The target is a putative pterin-4-alpha-carbinolamine dehydratase from Gammaproteobacteria.

Target sequence: MCNRMDQQEIEKQLQVLNSKINNKWLLSNDRIKKEFKFRDFNEALNFMVRVGRHAEDLDHHPDWCNVYDIVSIELTTHSAKGITELDLSLASRIEEESILARP

Starting nanobody (VHH), numbered sequentially like the target: QVQLVESGGGLVQAGGSLRLSCAASGYTDDFYFMGWFRQAPGKEREGVAAMTSIGDRTLYADSVKGRFTISRDKGKNTVYLQMDSLKPEDTATYYCAAEGPKSEDPYSRQWGQGTQVTVSS

Modelled complex:
């Protein structure tokens, strides 16, 4: 079981991730959160399928929803009641998948 | 300031191979990714392959996985797309793209001029 990160460590690792992307992940209520916008519903759905494969590989799944061309993603580790390195690992893979999904 | 220049496109028979090159001028070590996108006539542009610094990974669209290979020259600002087992549906203009650490501009993706790939049946 991954250990809950303290606030200072979360902010440090999140800053590293955010320094590599234009639209940043936000830390709020023991969650990291980001919205992704696509050209249409099919692209949003394809993105979610590709992210889902990574979630299965990590055995760690997002709290997310899709409304038409928007996918809203929140990451947290429920068993740790906070953010763990698994959340940041999944966020990195989500960002990689978004590269090809937003032509 | 940053320029991306594609080369290597052409006409090839189905089942054949082509290798595309993208040379970048400027500060490419700061890019989050360099990669390839394509657009066929009458279709929207789609992602093909990318190399990313976010996780030191290569990424491929499902339609090209196993047939296309992206690579980069060691110590150079050049990426390649090796395209094998080409199909008529791979016919498109192929664009090199890169996106850097300019966090203030959400449209900071840089694009090359494109190179035509035509696969005849």
């Amino acid at each position: 079981m991954c250990n809950r990160m303290d606030q200072q460590e979360i902010e440090k690792q999140l800053q590293v991730l955010n320094s590599k992307i234009n639209n940043k992940w936000l830390l709020s209520n023991d969650r990291i959160k980001k919205e992704f916008k696509f050209r249409d519903f099919n692209e949003a759905l394809n993105f979610m399928v590709r992210v889902g494969r990574h979630a299965e590989d990590l055995d760690h799944h997002p709290d997310w929803c899709n409304v038409y061309d928007i996918v809203s993603i929140e990451l947290t580790t429920h068993s740790a009641k906070g953010i763990t390195e698994l959340d940041l690992s999944l966020a990195s893979r989500i960002e990689e998948e978004s590269i090809l999904a937003r032509p | 300031q940053v320029q991306l220049v594609e080369s290597g496109g052409g006409l090839v028979q189905a089942g054949g191979s082509l290798r595309l090159s993208c040379a970048a001028s400027g500060y490419t070590d700061d890019f989050y990714f360099m990669g390839w996108f394509r657009q066929a006539p009458g279709k929207e542009r789609e992602g093909v392959a990318a190399m990313t610094s976010i996780g030191d990974r290569t990424l491929y669209a499902d339609s090209v996985k196993g047939r296309f290979t992206i690579s980069r020259d060691k110590g150079k600002n050049t990426v390649y797309l090796q395209m094998d087992s080409l199909k008529p549906e791979d016919t498109a203009t192929y664009y090199c793209a890169a996106e850097g650490p300019k966090s203030e501009d959400p449209y900071s993706r840089q694009w090359g001029q494109g190179t035509q790939v035509t696969v005849s049946s």

All structures and outcomes below are computed predictions, plausible but untested by experiment.

## Trial 1

Problem: What happens when the binder has phenylalanine in place of Tyr32 in CDR1 and alanine in place of Ser108 in CDR3?

Solution: The modelled interface improves, and both mutations are carried forward. Tyr32 lies against target Lys20 and Ile21, hydrogen bonding to the latter's backbone. Phe32 loses that bond but rests on target Ile21, Glu95 and Ile99, while Ala108 only grazes target Asn22. A nonpolar ring may suit the two isoleucines better, although neither mutation is tested alone.

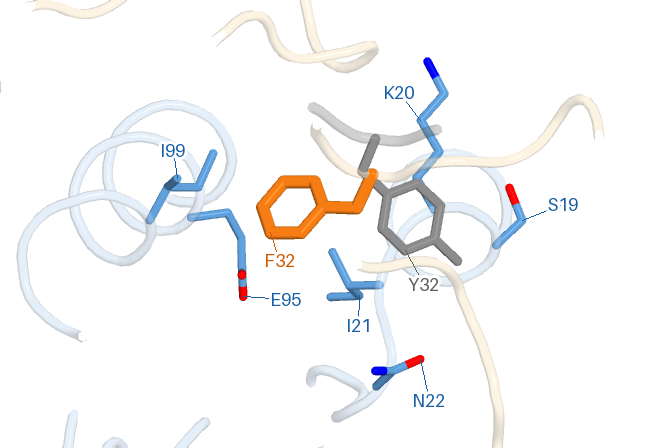
Phenylalanine (orange) in place of binder Tyr32 (gray), with target residues including Ile21, Glu95 and Ile99 in blue. Only one of the repeated predictions is pictured each time, with dashes for its possible hydrogen bonds; the description keeps to bonds found in a majority of the models.

## Trial 2

Problem: How does the binder fare with glutamate in place of Phe32 and glycine in place of Tyr107 in CDR3?

Solution: Predicted binding is weaker, so neither mutation stays. Glu32 merely brushes target Lys20 and Ile21, and Gly107 loses the tyrosine's faint contacts with target Asn23 and Arg102. Trading a ring for a charge beside the isoleucines is a plausible cause, though the glycine may contribute.

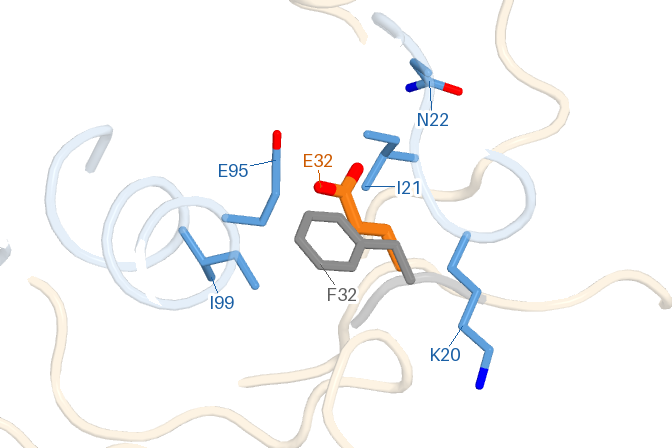
Glutamate in place of binder Phe32, near target Lys20, Ile21 and Ile99.

## Trial 3

Problem: What does leucine in place of Pro106 do in the binder's CDR3?

Solution: Predicted affinity is about the same, and the best design so far stands. Proline only skims target Asn22 and Asn23, and leucine makes no lasting contact, so little seems to be at stake.

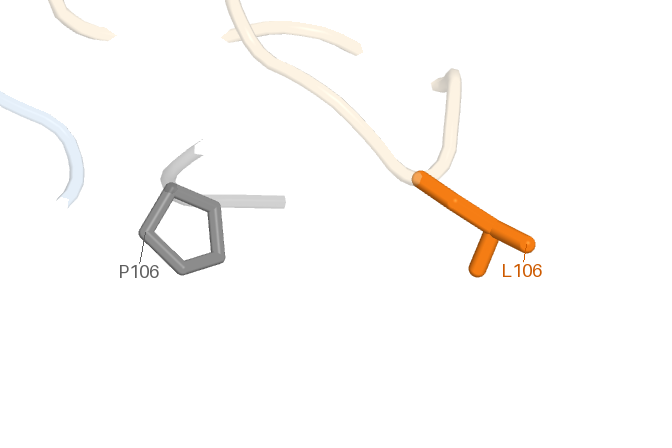
Leucine in place of binder Pro106, with the old binder laid onto the new pose.

## Trial 4

Problem: What follows from tyrosine in place of Thr52 in the binder's CDR2?

Solution: The modelled interface deteriorates sharply, and threonine stays. Both side chains sit against target Glu96 and Ile99, but tyrosine lacks threonine's hydrogen bond to Glu96. Binder Ser53 and Pro101 also lose contact with target Lys20. The long, hydroxyl-tipped side chain may fit poorly here.

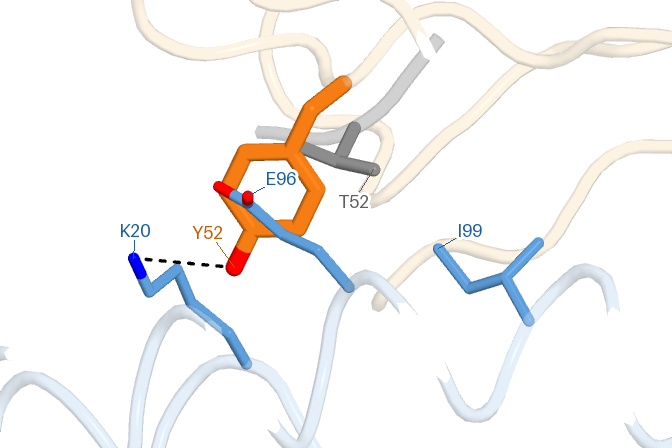
Tyrosine in place of binder Thr52, with target Lys20, Glu96 and Ile99.

## Trial 5

Problem: How does the binder respond to arginine in place of Tyr107?

Solution: Predicted binding hardly changes, and the mutation is set aside. Tyrosine just reaches target Asn23 and Arg102, and arginine finds no steady partner, which suggests a marginal position in this pose.

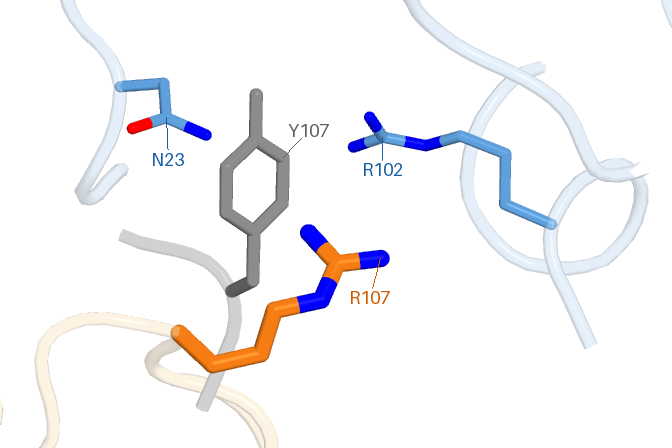
Arginine in place of binder Tyr107, near target Asn23 and Arg102.

## Trial 6

Problem: What if the binder carries serine in place of Phe32 and valine in place of Thr52?

Solution: Predicted affinity falls steeply, and both mutations are dropped. Ser32 gives up the ring's packing and only grazes target Lys20. Val52 still meets target Ile99 but has no hydroxyl to bond with target Glu96. Either loss could matter.

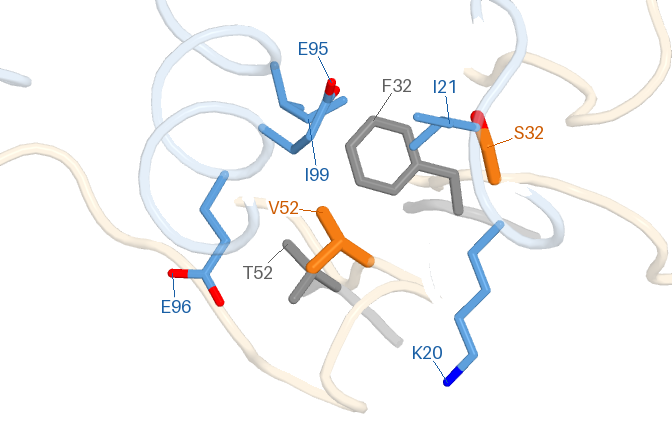
Serine in place of binder Phe32 and valine in place of Thr52, with target Ile21, Glu96 and Ile99.

## Trial 7

Problem: What comes of asparagine in place of Ile54 in the binder's CDR2, with serine in place of Tyr107?

Solution: The variant is about level by the score and is not adopted. Ile54 touches target Lys20, Ser92 and Glu96, whereas neither new residue holds a contact. Binder Leu59 gains packing with target Leu100, and binder Asp62 a salt bridge to target Arg50, which may compensate.

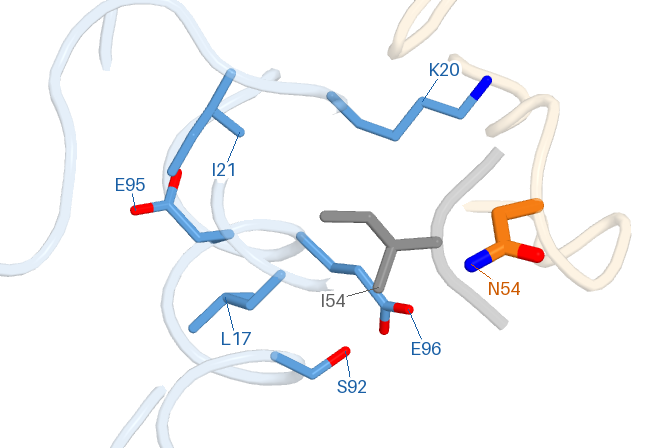
Asparagine in place of binder Ile54, near target Lys20, Ser92 and Glu96.

## Trial 8

Problem: How do phenylalanine in place of Ala50 (CDR2), glutamate in place of Ile54 and serine in place of Gly100 (CDR3) affect the binder?

Solution: It is expected to be a much weaker binder, so none is kept. Phe50 packs more fully than alanine against target Ile99 and Leu100, Glu54 forms a salt bridge with target Lys20, and Ser100 has no steady contact. However, binder Phe32, Phe37 and Thr52 each lose an interaction. The additions may disturb the existing fit, but no single mutation can be blamed.

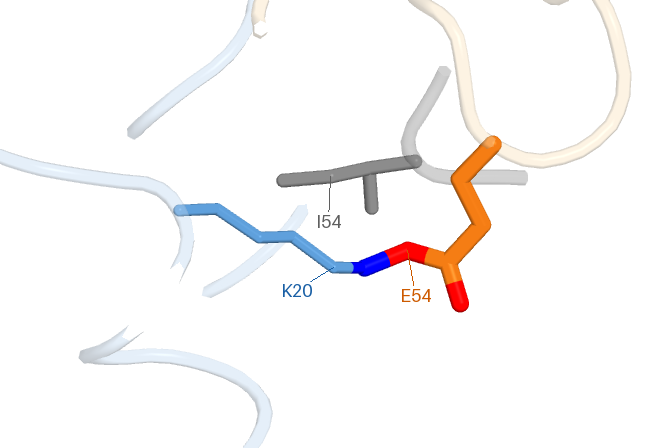
Glutamate in place of binder Ile54 beside target Lys20, with the old binder laid onto the new pose.

## Trial 9

Problem: What is the effect of tyrosine in place of binder Ile54?

Solution: Predicted affinity holds roughly steady, and isoleucine remains. Tyrosine keeps contact with target Lys20 and Glu96 and hydrogen bonds to the backbone of target Leu17, but binder Ser53 loses its bond to Lys20. Gains and losses appear to cancel.

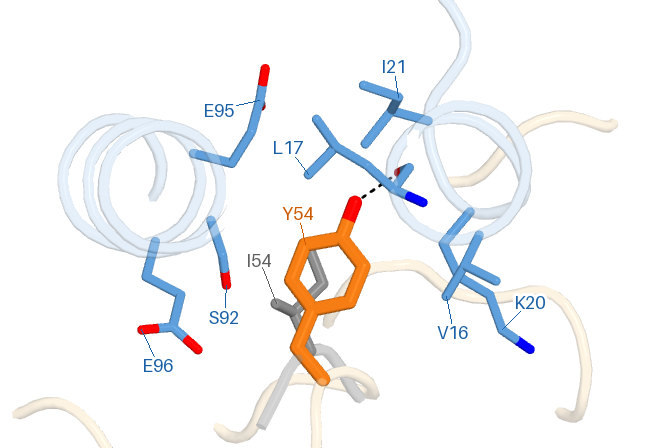
Tyrosine in place of binder Ile54, with target Leu17, Lys20 and Glu96.

## Trial 10

Problem: What happens when the binder takes phenylalanine in place of Thr52, arginine in place of Lys102 (CDR3) and leucine in place of Pro106?

Solution: Predicted binding is stronger, and all three mutations enter the best design so far. Phe52 lies against target Glu96 and Ile99 without threonine's hydrogen bond, while the other two make little or no contact. Binder Leu59 shifts onto target Glu97 and Leu100, and the backbone of binder Tyr60 bonds to target Arg50. The contrast with trial 4 suggests that position 52 accepts a ring lacking a hydroxyl, though the accompanying mutations leave the credit uncertain.

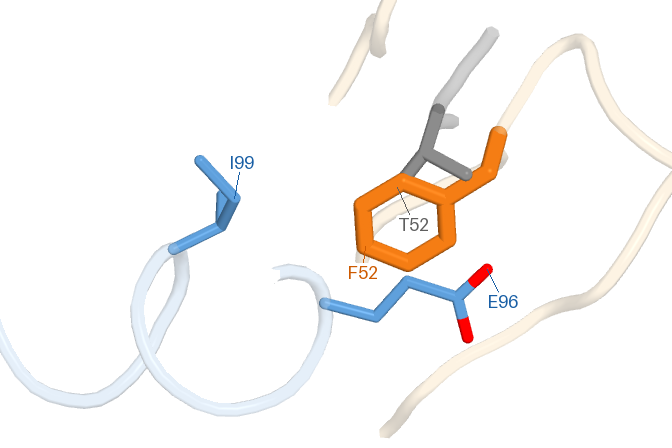
Phenylalanine in place of binder Thr52, beside target Glu96 and Ile99.

## Trial 11

Problem: How does the binder fare with glutamate in place of Phe32, histidine in place of Leu59 (CDR2) and alanine in place of Tyr107?

Solution: The variant is far inferior by the score and is discarded. It cannot be placed reliably on the target, so its contacts are unknown. In the best design so far, Phe32 meets target Lys20, Glu95 and Ile99, Leu59 meets target Glu97 and Leu100, and Tyr107 now engages target Ile21 and Asn22. Changing all three probably removes too much packing.

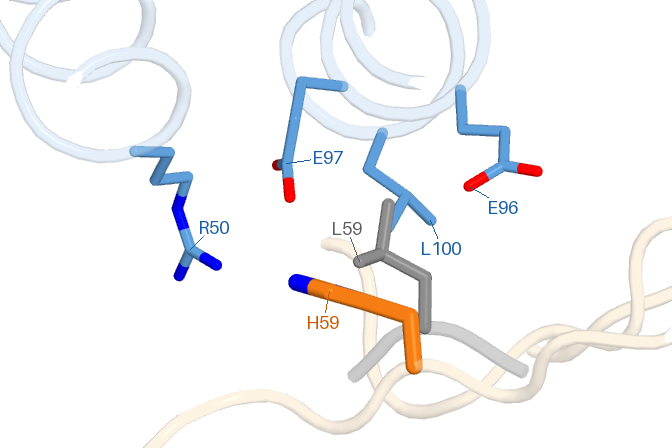
Histidine in place of binder Leu59, with target Arg50, Glu97 and Leu100.

## Trial 12

Problem: What results from tryptophan in place of Phe33 in the binder's CDR1, with glycine in place of Tyr107?

Solution: Predicted affinity falls, and neither mutation is retained. Trp33 keeps the contact with target Ile99, but binder Phe32 loses its own, perhaps through crowding. Gly107 gives up packing on target Ile21 and a backbone hydrogen bond to target Asn22. The two effects cannot be separated.

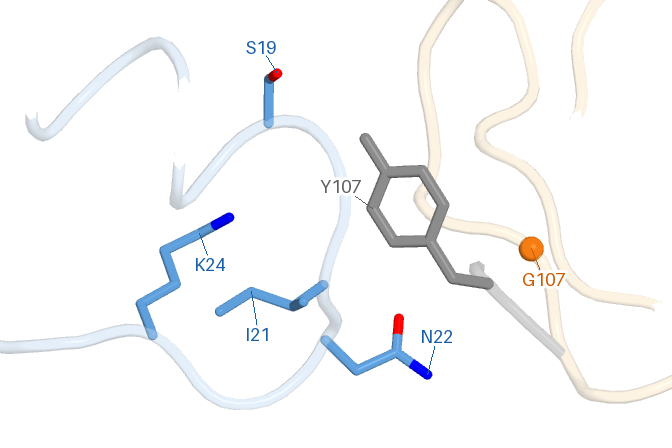
Glycine in place of binder Tyr107, near target Ile21 and Asn22.

## Trial 13

Problem: What does methionine in place of Glu99 do in the binder's CDR3?

Solution: The modelled interface deteriorates, so glutamate stays. It only brushes target Ile99, and methionine has no stable contact, so direct interactions explain little. Binder Phe37 and Leu59 both leave target Leu100, hinting at an indirect effect.

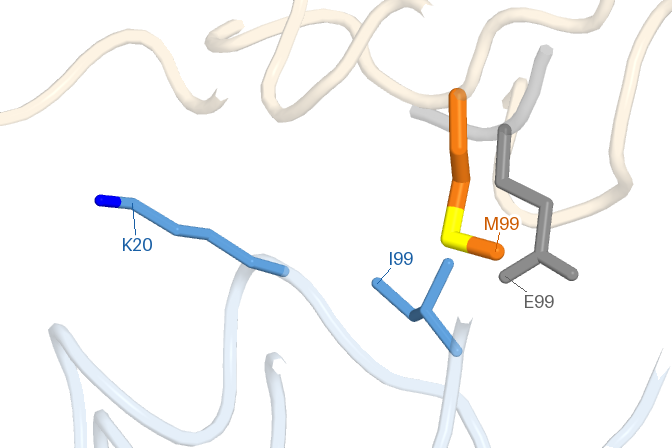
Methionine in place of binder Glu99, with target Lys20 and Ile99.

## Trial 14

Problem: What if the binder has serine in place of Phe32 and valine in place of Phe52?

Solution: Predicted binding is much weaker, and both rings stay. Ser32 loses hold of the target, while Val52 leaves target Glu96 and scarcely reaches target Ile99. As in trial 6, this pair seems too small to cover the surface around Ile99.

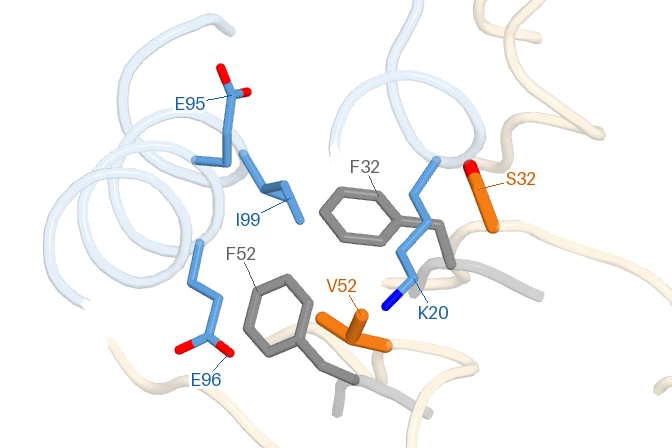
Serine in place of binder Phe32 and valine in place of Phe52, with target Glu95, Glu96 and Ile99.

## Trial 15

Problem: How does the binder respond to glutamine in place of Phe32, aspartate in place of Phe33 and isoleucine in place of Arg109 (CDR3)?

Solution: Predicted affinity drops greatly, and the mutations are rejected. No dependable pose emerges. Polar groups replace two rings that cover target Ile99, and isoleucine cannot reproduce Arg109's hydrogen bond to the backbone of target Arg102. Any of these changes may contribute.

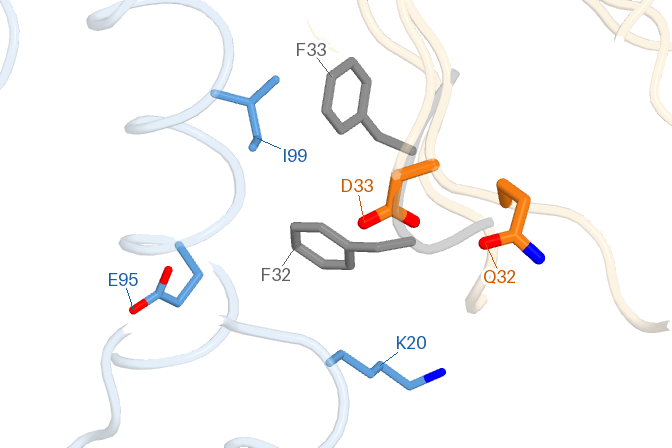
Glutamine in place of binder Phe32 and aspartate in place of Phe33, laid onto the earlier pose near target Lys20, Glu95 and Ile99.

## Trial 16

Problem: What follows from tryptophan in place of Pro101 in the binder's CDR3?

Solution: The modelled interface deteriorates markedly, and proline is kept. Proline only skims target Ser19, whereas tryptophan rests on target Lys20, but binder Tyr107 loses its packing against target Ile21. Proline's rigidity or compactness may matter more to the loop than the added contact.

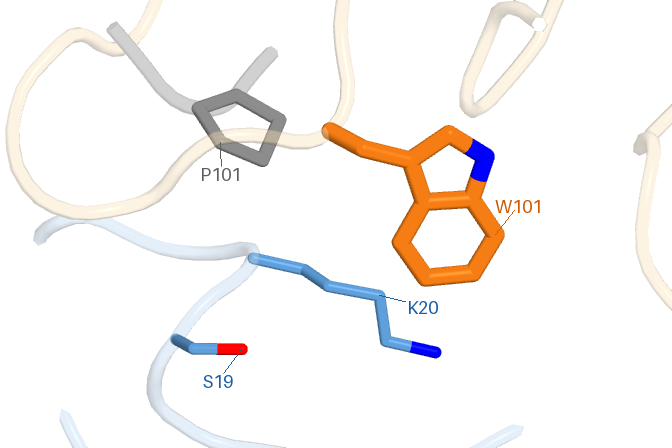
Tryptophan in place of binder Pro101, near target Ser19 and Lys20.

## Trial 17

Problem: What do tyrosine in place of Phe32 and phenylalanine in place of Leu59 do to the binder?

Solution: It is expected to be a far weaker binder, so neither is adopted. Tyr32 lies on target Lys20 and Ile21, as at the start, abandoning Glu95 and Ile99. Phe59 keeps target Leu100 but loses Glu97. The pose shifts, and binder Glu44 loses its salt bridge to target Arg39. The added hydroxyl, the bulkier residue 59 or both may be responsible.

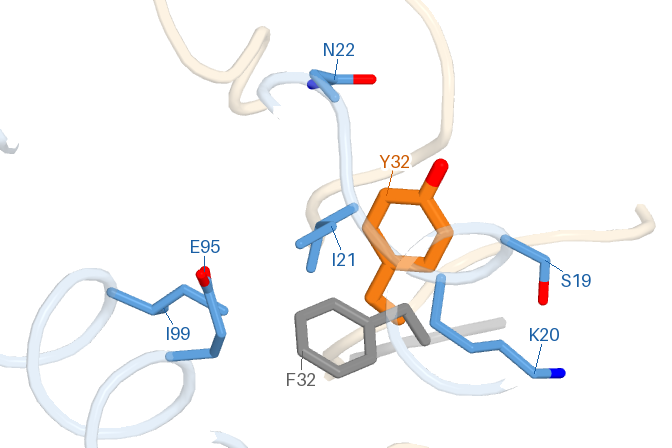
Tyrosine in place of binder Phe32, with target Lys20, Ile21 and Ile99.

## Trial 18

Problem: What is the effect of valine in place of Gly100 in the binder's CDR3?

Solution: Predicted affinity rises, and the mutation is kept. Neither residue steadily touches the target. The backbone of binder Asp30 gains a hydrogen bond to target Lys20, but some packing is lost elsewhere, so contacts give no clear explanation. Valine may restrict the loop's flexibility.

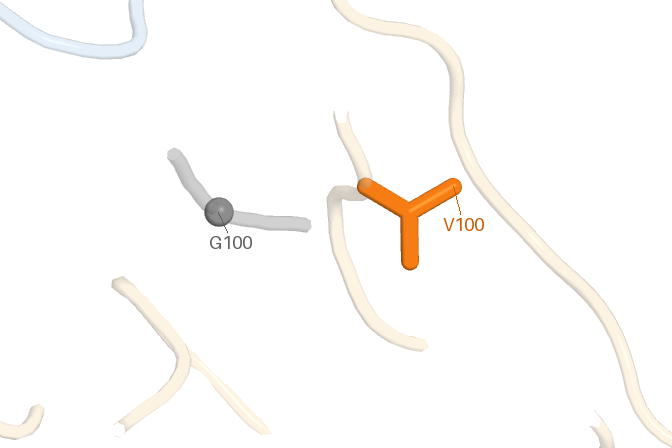
Valine in place of binder Gly100, with the old binder laid onto the new pose.

## What the predictions favor

The best design overall carries Phe32, Phe52, Val100, Arg102, Leu106 and Ala108, and its predicted binding is much stronger than the starting design's.

Final sequence: QVQLVESGGGLVQAGGSLRLSCAASGYTDDFFFMGWFRQAPGKEREGVAAMFSIGDRTLYADSVKGRFTISRDKGKNTVYLQMDSLKPEDTATYYCAAEVPRSEDLYARQWGQGTQVTVSS

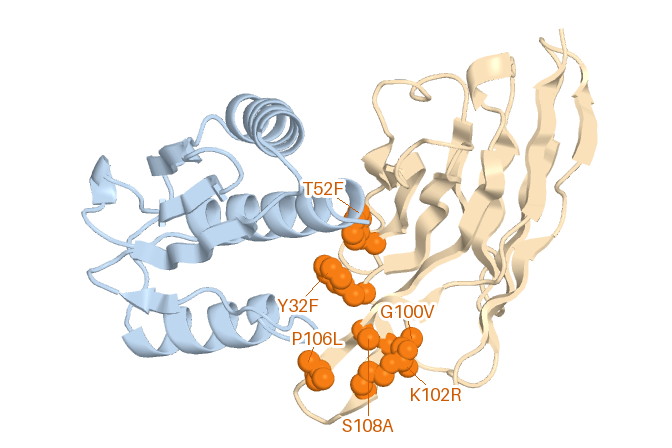
The final complex, with the target pale blue, the binder pale orange and side chains that differ from the start as orange spheres.

The predictions favor nonpolar rings around target Ile99, supplied by binder Phe32, Phe33 and Phe52, with Leu59 alongside target Glu96 and Glu97. Salt bridges surround this core, linking binder Arg57 to target Glu96, binder Asp62 to target Arg50 and Arg53, and binder Glu44 to target Arg39. Binder Phe37 and Trp111 cover target Pro103. These charged and framework positions are not tested by mutation.

In the binder's CDR3, the predictions favor Glu99, Val100 and Pro101, possibly for loop shape, while Tyr107 and Arg109 supply hydrogen bonds. Positions 54 and 106 appear more tolerant. The predictions argue against small or polar residues at binder position 32, tyrosine at 52 and tryptophan at 101, and against adding bulk that gains one contact while displacing others.